# A minibinder against a cupin loop

A proline, just past a histidine–lysine–histidine stretch, marks this site on a cupin domain-containing protein from Spirochaetales. A 73-residue minibinder faces it with a β-sheet.

Target: MSMNYFFDKDIEAFDLSDKSKRKTIAHGKNLTTCHLYFEAGGIGEPHKHPQTQVTIVLSGRFEFTLNGDTVLLSSGDSVYIPGNAEHSLVCLEKGELIDVFTPEREDLI

Starting binder: DLEEKVIRFVKENGFEIVSVESFRNIYYIDLEDGSKLFVMVFEKDGKEKAAVYYMEPDSDDDEVEKVSTGELN

Modelled complex:
């Protein structure tokens, strides 16, 4: 049976690198939400996708680059990433992010 | 090849293609009416799948709508 509740203990992380991992958490047709974990020095490689994205910094410090503009982000900061906008990041201090995509990122589920 | 599979998938769904470009697993397809398709190819359960997103002509915010997912043959 399909439920709208997603329990963290039941979700396995997917290793992105030796310094980063991702859990796909709450998701449905209109949204995909991911929880990202980075060690200091971890890199979110440059990429783009058709979905609009919001990234929320839960903890740590990150250099975030969007369309060539780099800013420092820390806990509570967020960024709105338009569809097909190239973005990347470097983790400066161990931290966690929430990424939200609309429409869904079926490739991550 | 993967591009040929994507083009066939798109044409079989009735779209008239003007151009195709790619970036990694994503295909950017311009259509005759000025709209765009974005086809994200991925593997799930041993099957090659394509998720299709549509952008209206002259979209202000590059907003897309997910319109289908299917298997590539």
């Amino acid at each position: 049976m399909s439920m709208n509740y997603f329990f963290d203990k039941d979700i396995e992380a997917f290793d992105l690198s030796d310094k980063s991992k991702r859990k796909t958490i709450a998701h449905g047709k209109n949204l995909t939400t991911c929880h990202l974990y980075f060690e200091a020095g971890g890199i979110g490689e440059p990429h783009k996708h058709p979905q609009t994205q919001v990234t929320i910094v839960l903890s740590g410090r990150f250099e975030f680059t969007l369309n060539g503009d780099t800013v420092l982000l820390s806990s509570g900061d967020s960024v709105y990433i338009p569809g097909n906008a190239e973005h990347s990041l470097v983790c400066l201090e161990k931290g966690e992010l929430i990424d939200v995509f609309t429409p869904e990122r079926e490739d991550l589920i | 090849d993967l591009e040929e599979k994507v083009i066939r998938f798109v044409k079989e769904n009735g779209f008239e293609i003007v151009s195709v470009e790619s970036f990694r697993n994503i295909y950017y397809i311009d259509l005759e009416d000025g709209s765009k398709l974005f086809v994200m190819v991925f593997e799930k359960d041993g099957k090659e799948k394509a998720a299709v997103y549509y952008m209206e002509p002259d979209s202000d915010d590059d907003e897309v709508e997910k319109v289908s997912t299917g298997e590539l043959n």

All structures and binding outcomes here come from computational prediction rather than measurement. Mutations are always in the binder, and each variant is compared with its parent, the best design so far.

## Around the target's Pro50 and its flanks

With F38Y and D62N, predicted binding is enhanced. Tyr38 lies against the target's Pro50 and Asn84, as the phenylalanine did. Asn62 hydrogen-bonds to the target's Gly83 backbone, which the aspartate only grazed, and binder Asp61 now bonds to the target's Tyr80. These links probably outweigh some packing lost elsewhere. Both mutations carry forward.

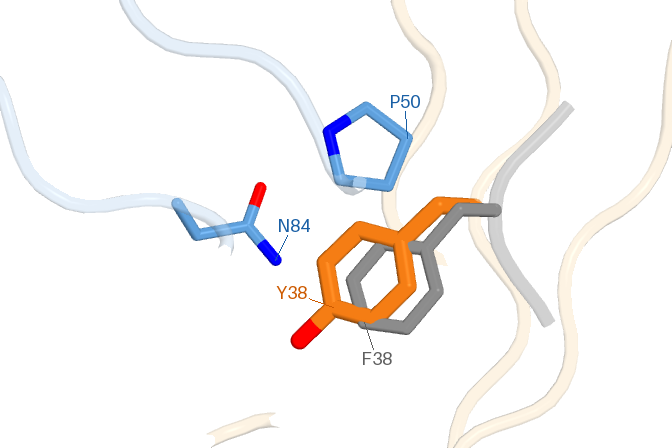
F38Y beside Pro50 and Asn84, with the old side chain gray, the new one orange and target residues blue. Throughout, dashed lines are the polar contacts of just the one model drawn; the discussion ignores those that don't recur across predictions.

After Y28N and D61K, the binder is expected to lose affinity. Asn28 gives up the tyrosine's contact with the target's Lys48, while Lys61 abandons the target's Tyr80 and merely brushes Pro82. Either loss could be responsible, and the parent stays.

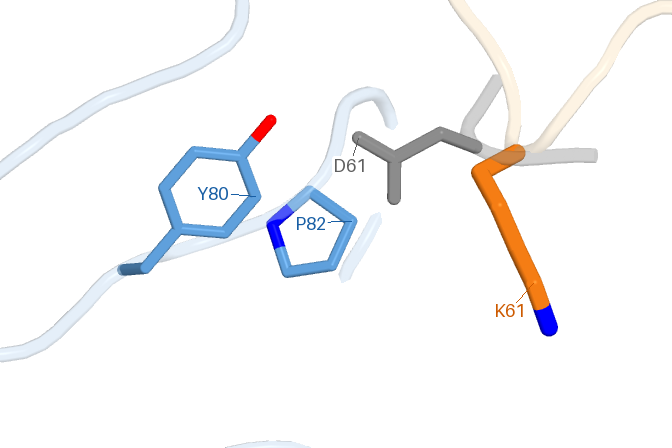
D61K with the target's Tyr80 and Pro82.

The R24Q, Y28A, F42L variant is predicted to bind far less tightly. It cannot be placed reliably, so its contacts are unknown. The parent's side chains at these positions engage the target's Pro46 backbone, Lys48 and Glu106–Asp107, so several supports are disturbed at once.

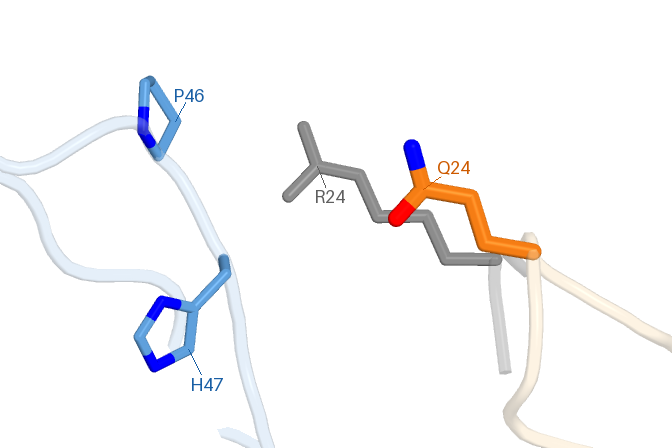
R24Q near the target's Pro46 and His47, laid onto the parent's pose.

Next come R24N and T69I, and computed affinity worsens. Arg24 hydrogen-bonded to the target's Pro46 backbone and Thr69 to its Glu106; neither replacement keeps a steady contact. Asparagine is probably too short, and isoleucine has no hydroxyl to donate.

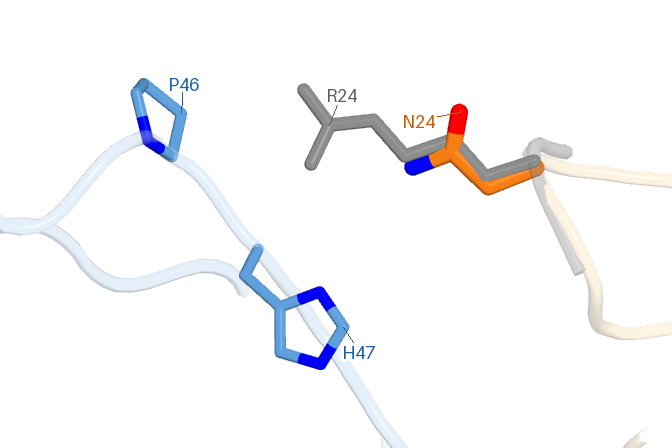
R24N with the target's Pro46 and His47.

## The acidic patch and the histidine loop

What Y53L and K66M do to predicted binding is weaken it sharply, leaving no trustworthy pose. In the parent, Tyr53 rests on the target's Pro50, Gln51 and Pro103 and hydrogen-bonds to Gln51 and the Glu104 backbone. Lys66 forms salt bridges with the target's Glu104 and Glu106. Neither replacement can supply those polar interactions.

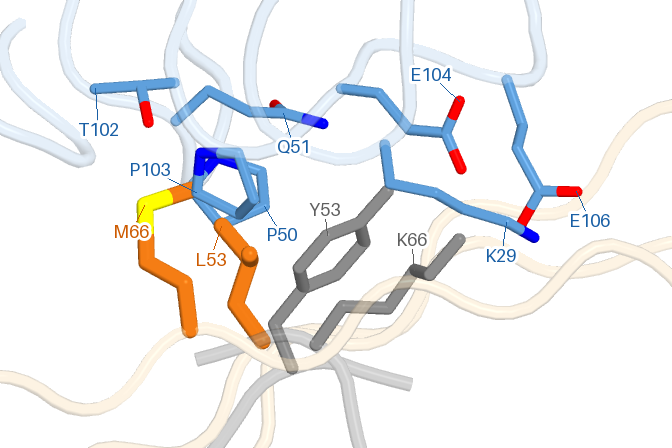
Y53L and K66M on the parent's pose, near the target's Pro50, Gln51, Pro103, Glu104 and Glu106.

With F23Y and Y28D, modelled binding is enhanced. Phe23 had no steady contact in the parent, but Tyr23 lies along the target's His47 and Lys48 and hydrogen-bonds to the Pro46 backbone. Asp28 loses its hold on Lys48 and only skims the target's Asn84. Tyr23 looks the likelier contributor, and the pair is kept.

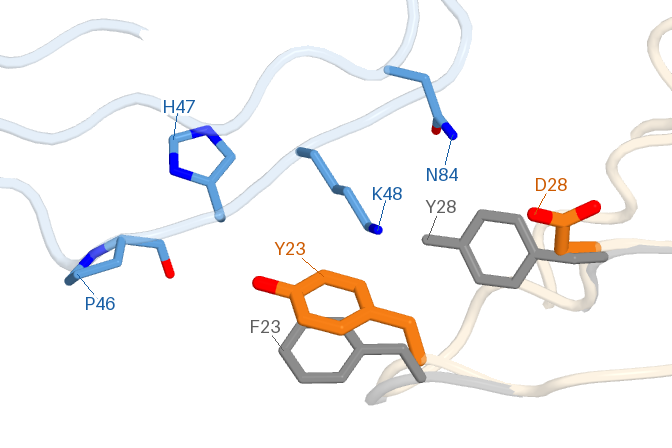
F23Y and Y28D with the target's Pro46, His47, Lys48 and Asn84.

After K11R, F42W and K44R, the binder shows a predicted gain in affinity. Position 11 makes no steady contact either way. Trp42 keeps the phenylalanine's place against the target's Glu106 and Asp107, with a larger ring. Arg44 hydrogen-bonds to the target backbone at Asp107 and Ile109, where lysine hardly reached. That plausibly offsets losses elsewhere, including Tyr23's bond to Pro46. All three enter the parent.

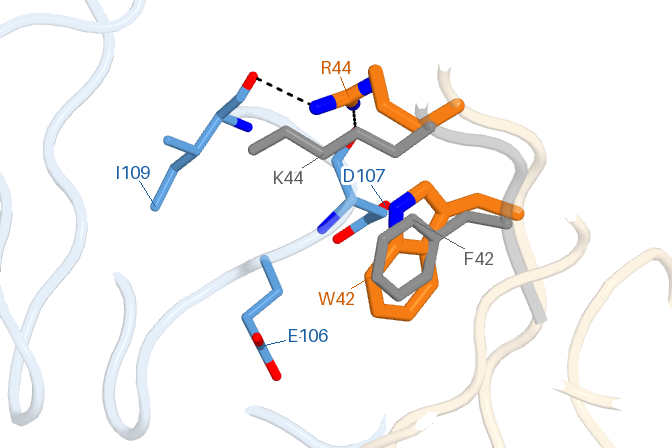
F42W and K44R with the target's Glu106, Asp107 and Ile109.

The I26R, K66I variant is predicted to bind less tightly. Ile26 sat against the target's His49; Arg26 bonds to Asn84 but brings positive charge close to Lys48, and binder Tyr23 loses its packing. Ile66 touches the target's Pro103 at the cost of the glutamate salt bridges. Both charge changes look unfavorable.

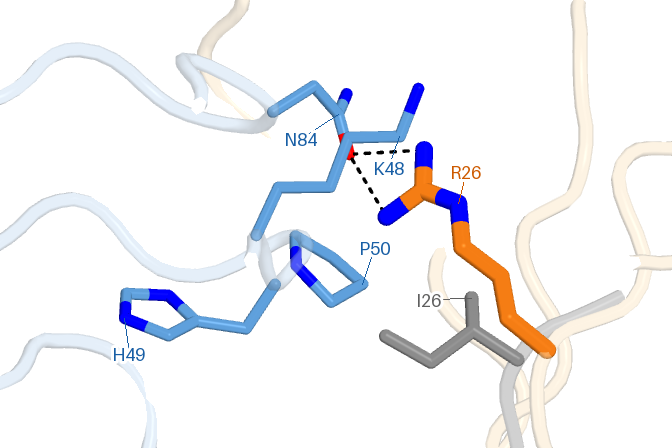
I26R with the target's Lys48, His49, Pro50 and Asn84.

For M40R with K66Y, computed affinity worsens. Arg40 exchanges methionine's contact with the target's Pro50 for a salt bridge to Asp107, but sits near the like-charged Arg105. Tyr66 rests on the target's Pro103 and no longer pairs with the glutamates. The new salt bridge apparently does not compensate.

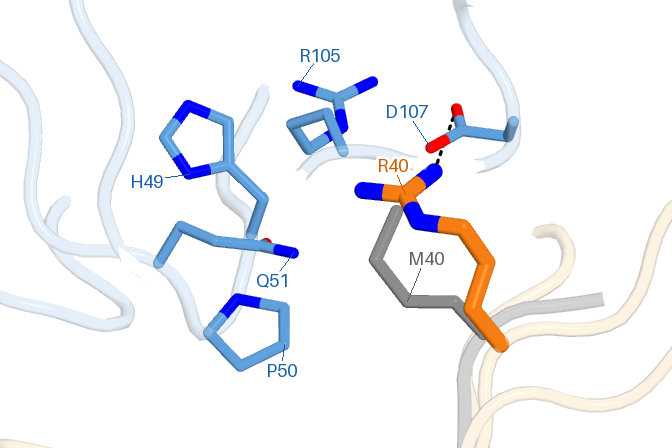
M40R with the target's His49, Pro50, Gln51, Arg105 and Asp107.

## Packing against Lys48, Pro50 and Pro103

Together, Y23I and Y53F weaken predicted binding. Ile23 scarcely reaches the target's Lys48, where tyrosine covered both it and His47. Phe53 keeps the packing on the target's Pro50, Gln51 and Pro103 but, lacking a hydroxyl, loses the hydrogen bonds.

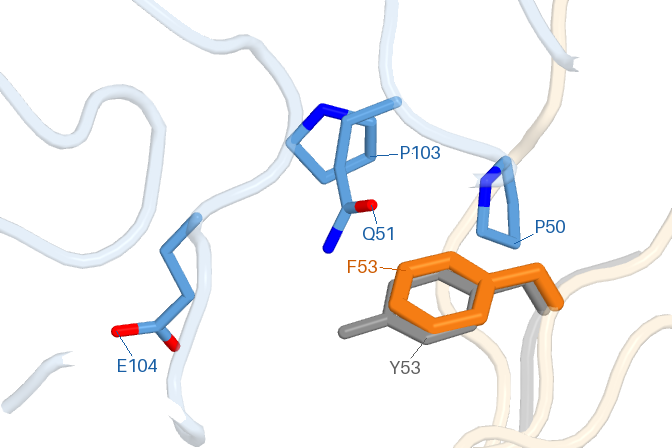
Y53F with the target's Pro50, Gln51, Pro103 and Glu104.

With Y53M and D61E, modelled binding is roughly preserved, and the parent stays. Met53 also keeps the packing without the hydrogen bonds, Glu61 still bonds to the target's Tyr80, and some packing appears elsewhere. The hydroxyl at 53 therefore seems dispensable, which makes Y23I the stronger suspect in the previous variant.

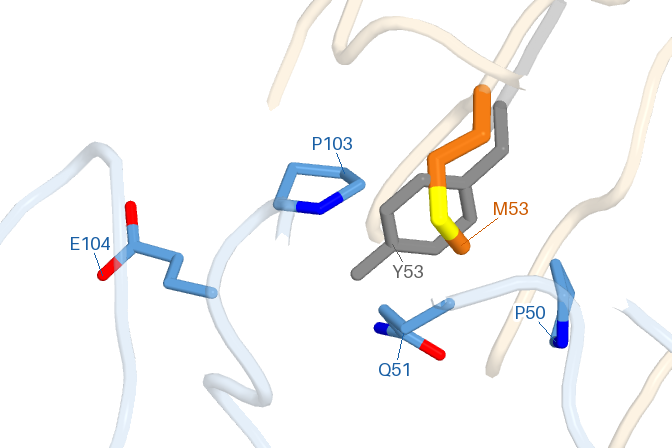
Y53M with the target's Pro50, Gln51, Pro103 and Glu104.

After R24M and A51Y, the binder is expected to lose a great deal of affinity, and no reliable pose emerges. Methionine cannot make arginine's hydrogen bond to the target's Pro46. Binder Ala51 only grazed the target's Glu106, and a tyrosine may not fit there, though that is conjecture.

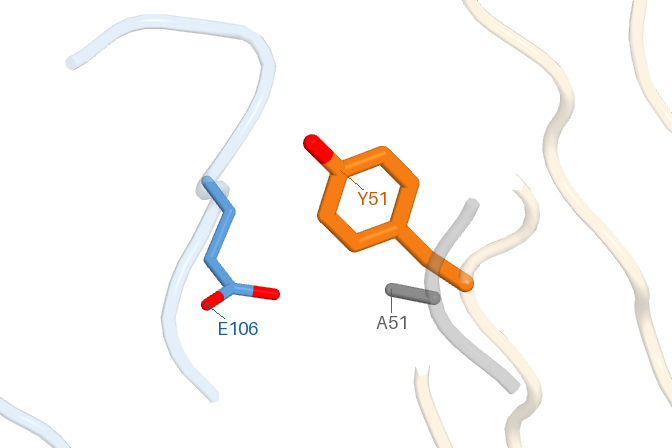
A51Y with the target's Glu106.

The I26L, T69I variant is predicted to bind less tightly. Leu26 shifts from the target's His49 to Lys48 and Pro50, while Ile69 touches Glu106 without threonine's hydrogen bond. Contacts gained by binder Tyr23 and Met40 do not rescue it. T69I has now accompanied a predicted loss twice, though never alone.

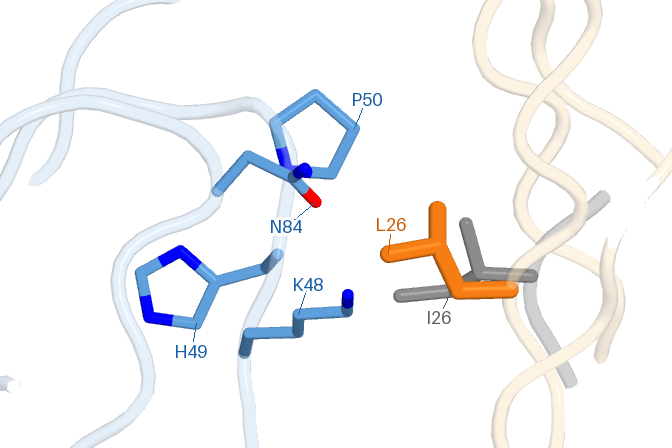
I26L with the target's Lys48, His49, Pro50 and Asn84.

## The target's C-terminus, Tyr80 and Asn84

For Y23L with R44V, computed affinity worsens greatly. Leu23, like isoleucine before it, loses the target's His47 and hardly meets Lys48. Val44 is short and nonpolar, and arginine's bonds to the target backbone at Asp107 and Ile109 disappear. The binder seems to loosen at both ends of the site.

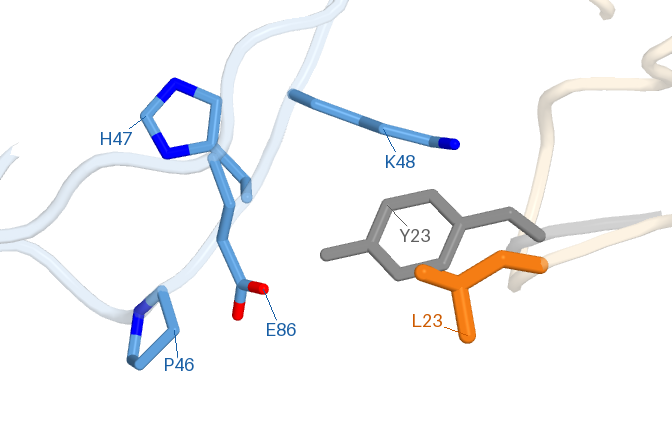
Y23L with the target's Pro46, His47, Lys48 and Glu86.

What M40D and W42R do to predicted binding is weaken it severely. Asp40 loses methionine's contact with the target's Pro50. Arg42 forms a salt bridge with the target's Asp107 but gives up tryptophan's packing on Glu106 and approaches Arg105. Binder Arg44 and Thr69 lose their hydrogen bonds too. As with M40R, charge seems a poor substitute for nonpolar bulk here.

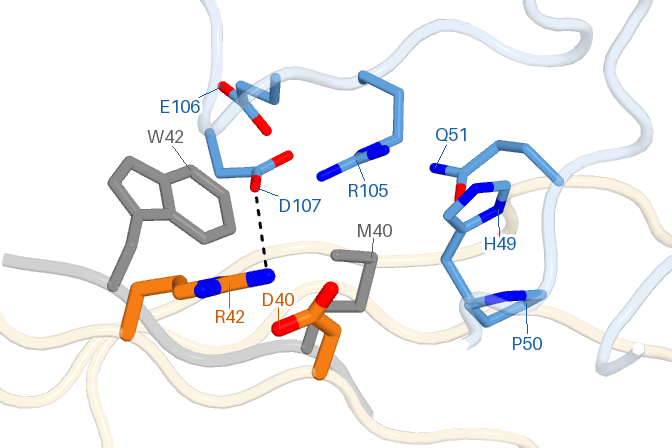
W42R and M40D with the target's Pro50, Arg105, Glu106 and Asp107.

With D61I and T69H, modelled binding is diminished. His69 preserves the hydrogen bond to the target's Glu106 and adds packing, whereas Ile61 loses the target's Tyr80 entirely. Position 61 is the likelier cause, consistent with the lysine and glutamate tried there.

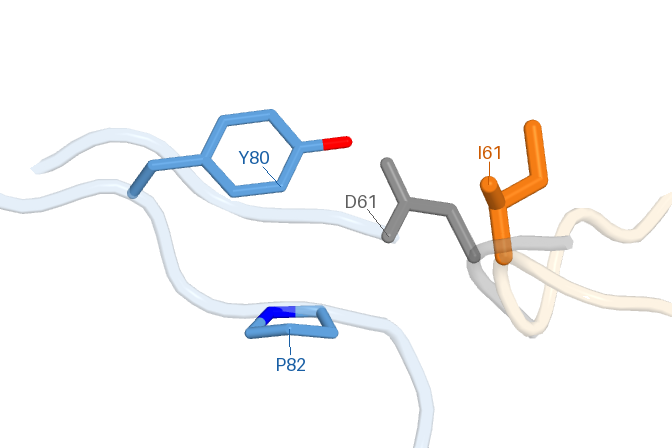
D61I with the target's Tyr80 and Pro82.

After R24K and Y38S, the binder shows a predicted gain in affinity. Lys24 keeps arginine's bond to the target's Pro46 backbone. Ser38 still touches the target's Pro50 and now hydrogen-bonds to Asn84, where tyrosine only packed. Binder Asp28 gains a salt bridge with Lys48, Ile26 settles against that lysine, and Tyr23 reaches the target's Glu86. The smaller serine may allow a closer fit. Both mutations are kept.

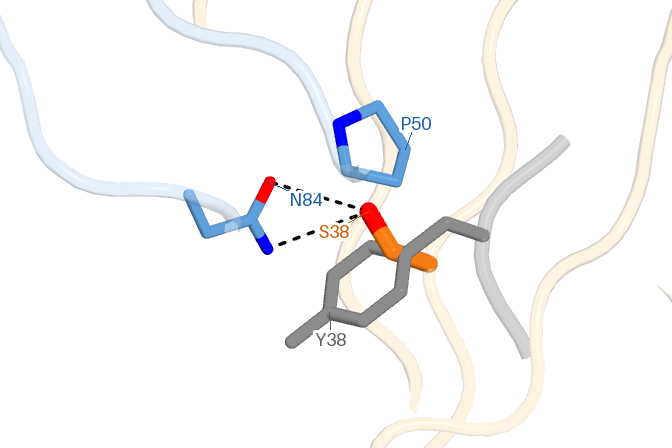
Y38S with the target's Pro50 and Asn84.

## What the target wants

That last variant is the best overall, with a confidently modelled interface and predicted binding far better than the start. It carries K11R, F23Y, R24K, Y28D, F38S, F42W, K44R and D62N.

Final binder: DLEEKVIRFVRENGFEIVSVESYKNIYDIDLEDGSKLSVMVWERDGKEKAAVYYMEPDSDDNEVEKVSTGELN

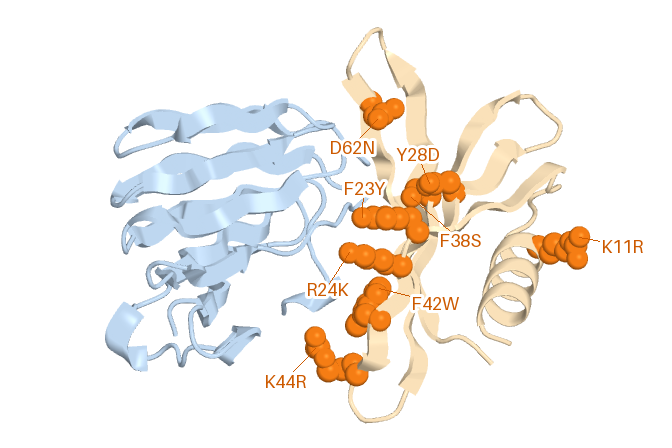
The final complex, with the target pale blue, the binder pale orange and side chains that differ from the start as orange spheres.

No mutation was tried alone, so individual preferences are inferences. The predictions favor a largely nonpolar center over the target's His49, Pro50 and Pro103, supplied by binder Ile26, Met40, Met55, Val64 and a tyrosine or methionine at 53.

Along the target's Pro46–Lys48 loop, they favor binder Tyr23, a long basic hydrogen-bond donor at 24 and Asp28 opposite Lys48. Toward the target's Tyr80, Gly83 and Asn84, they favor a carboxylate at 61, Asn62 and Ser38, respectively. Near its C-terminus, they favor Lys66 for the glutamates, a donor such as Thr69 for Glu106, a large aromatic at 42 and Arg44 for the backbone.

They argue against aliphatic residues at 23, 44 or 61, isoleucine at 69, losing the charge at 24 or 66 and, tentatively, bulk at 51. They also disfavor arginine at 26, 40 or 42, where it meets the target's own Lys48 or Arg105.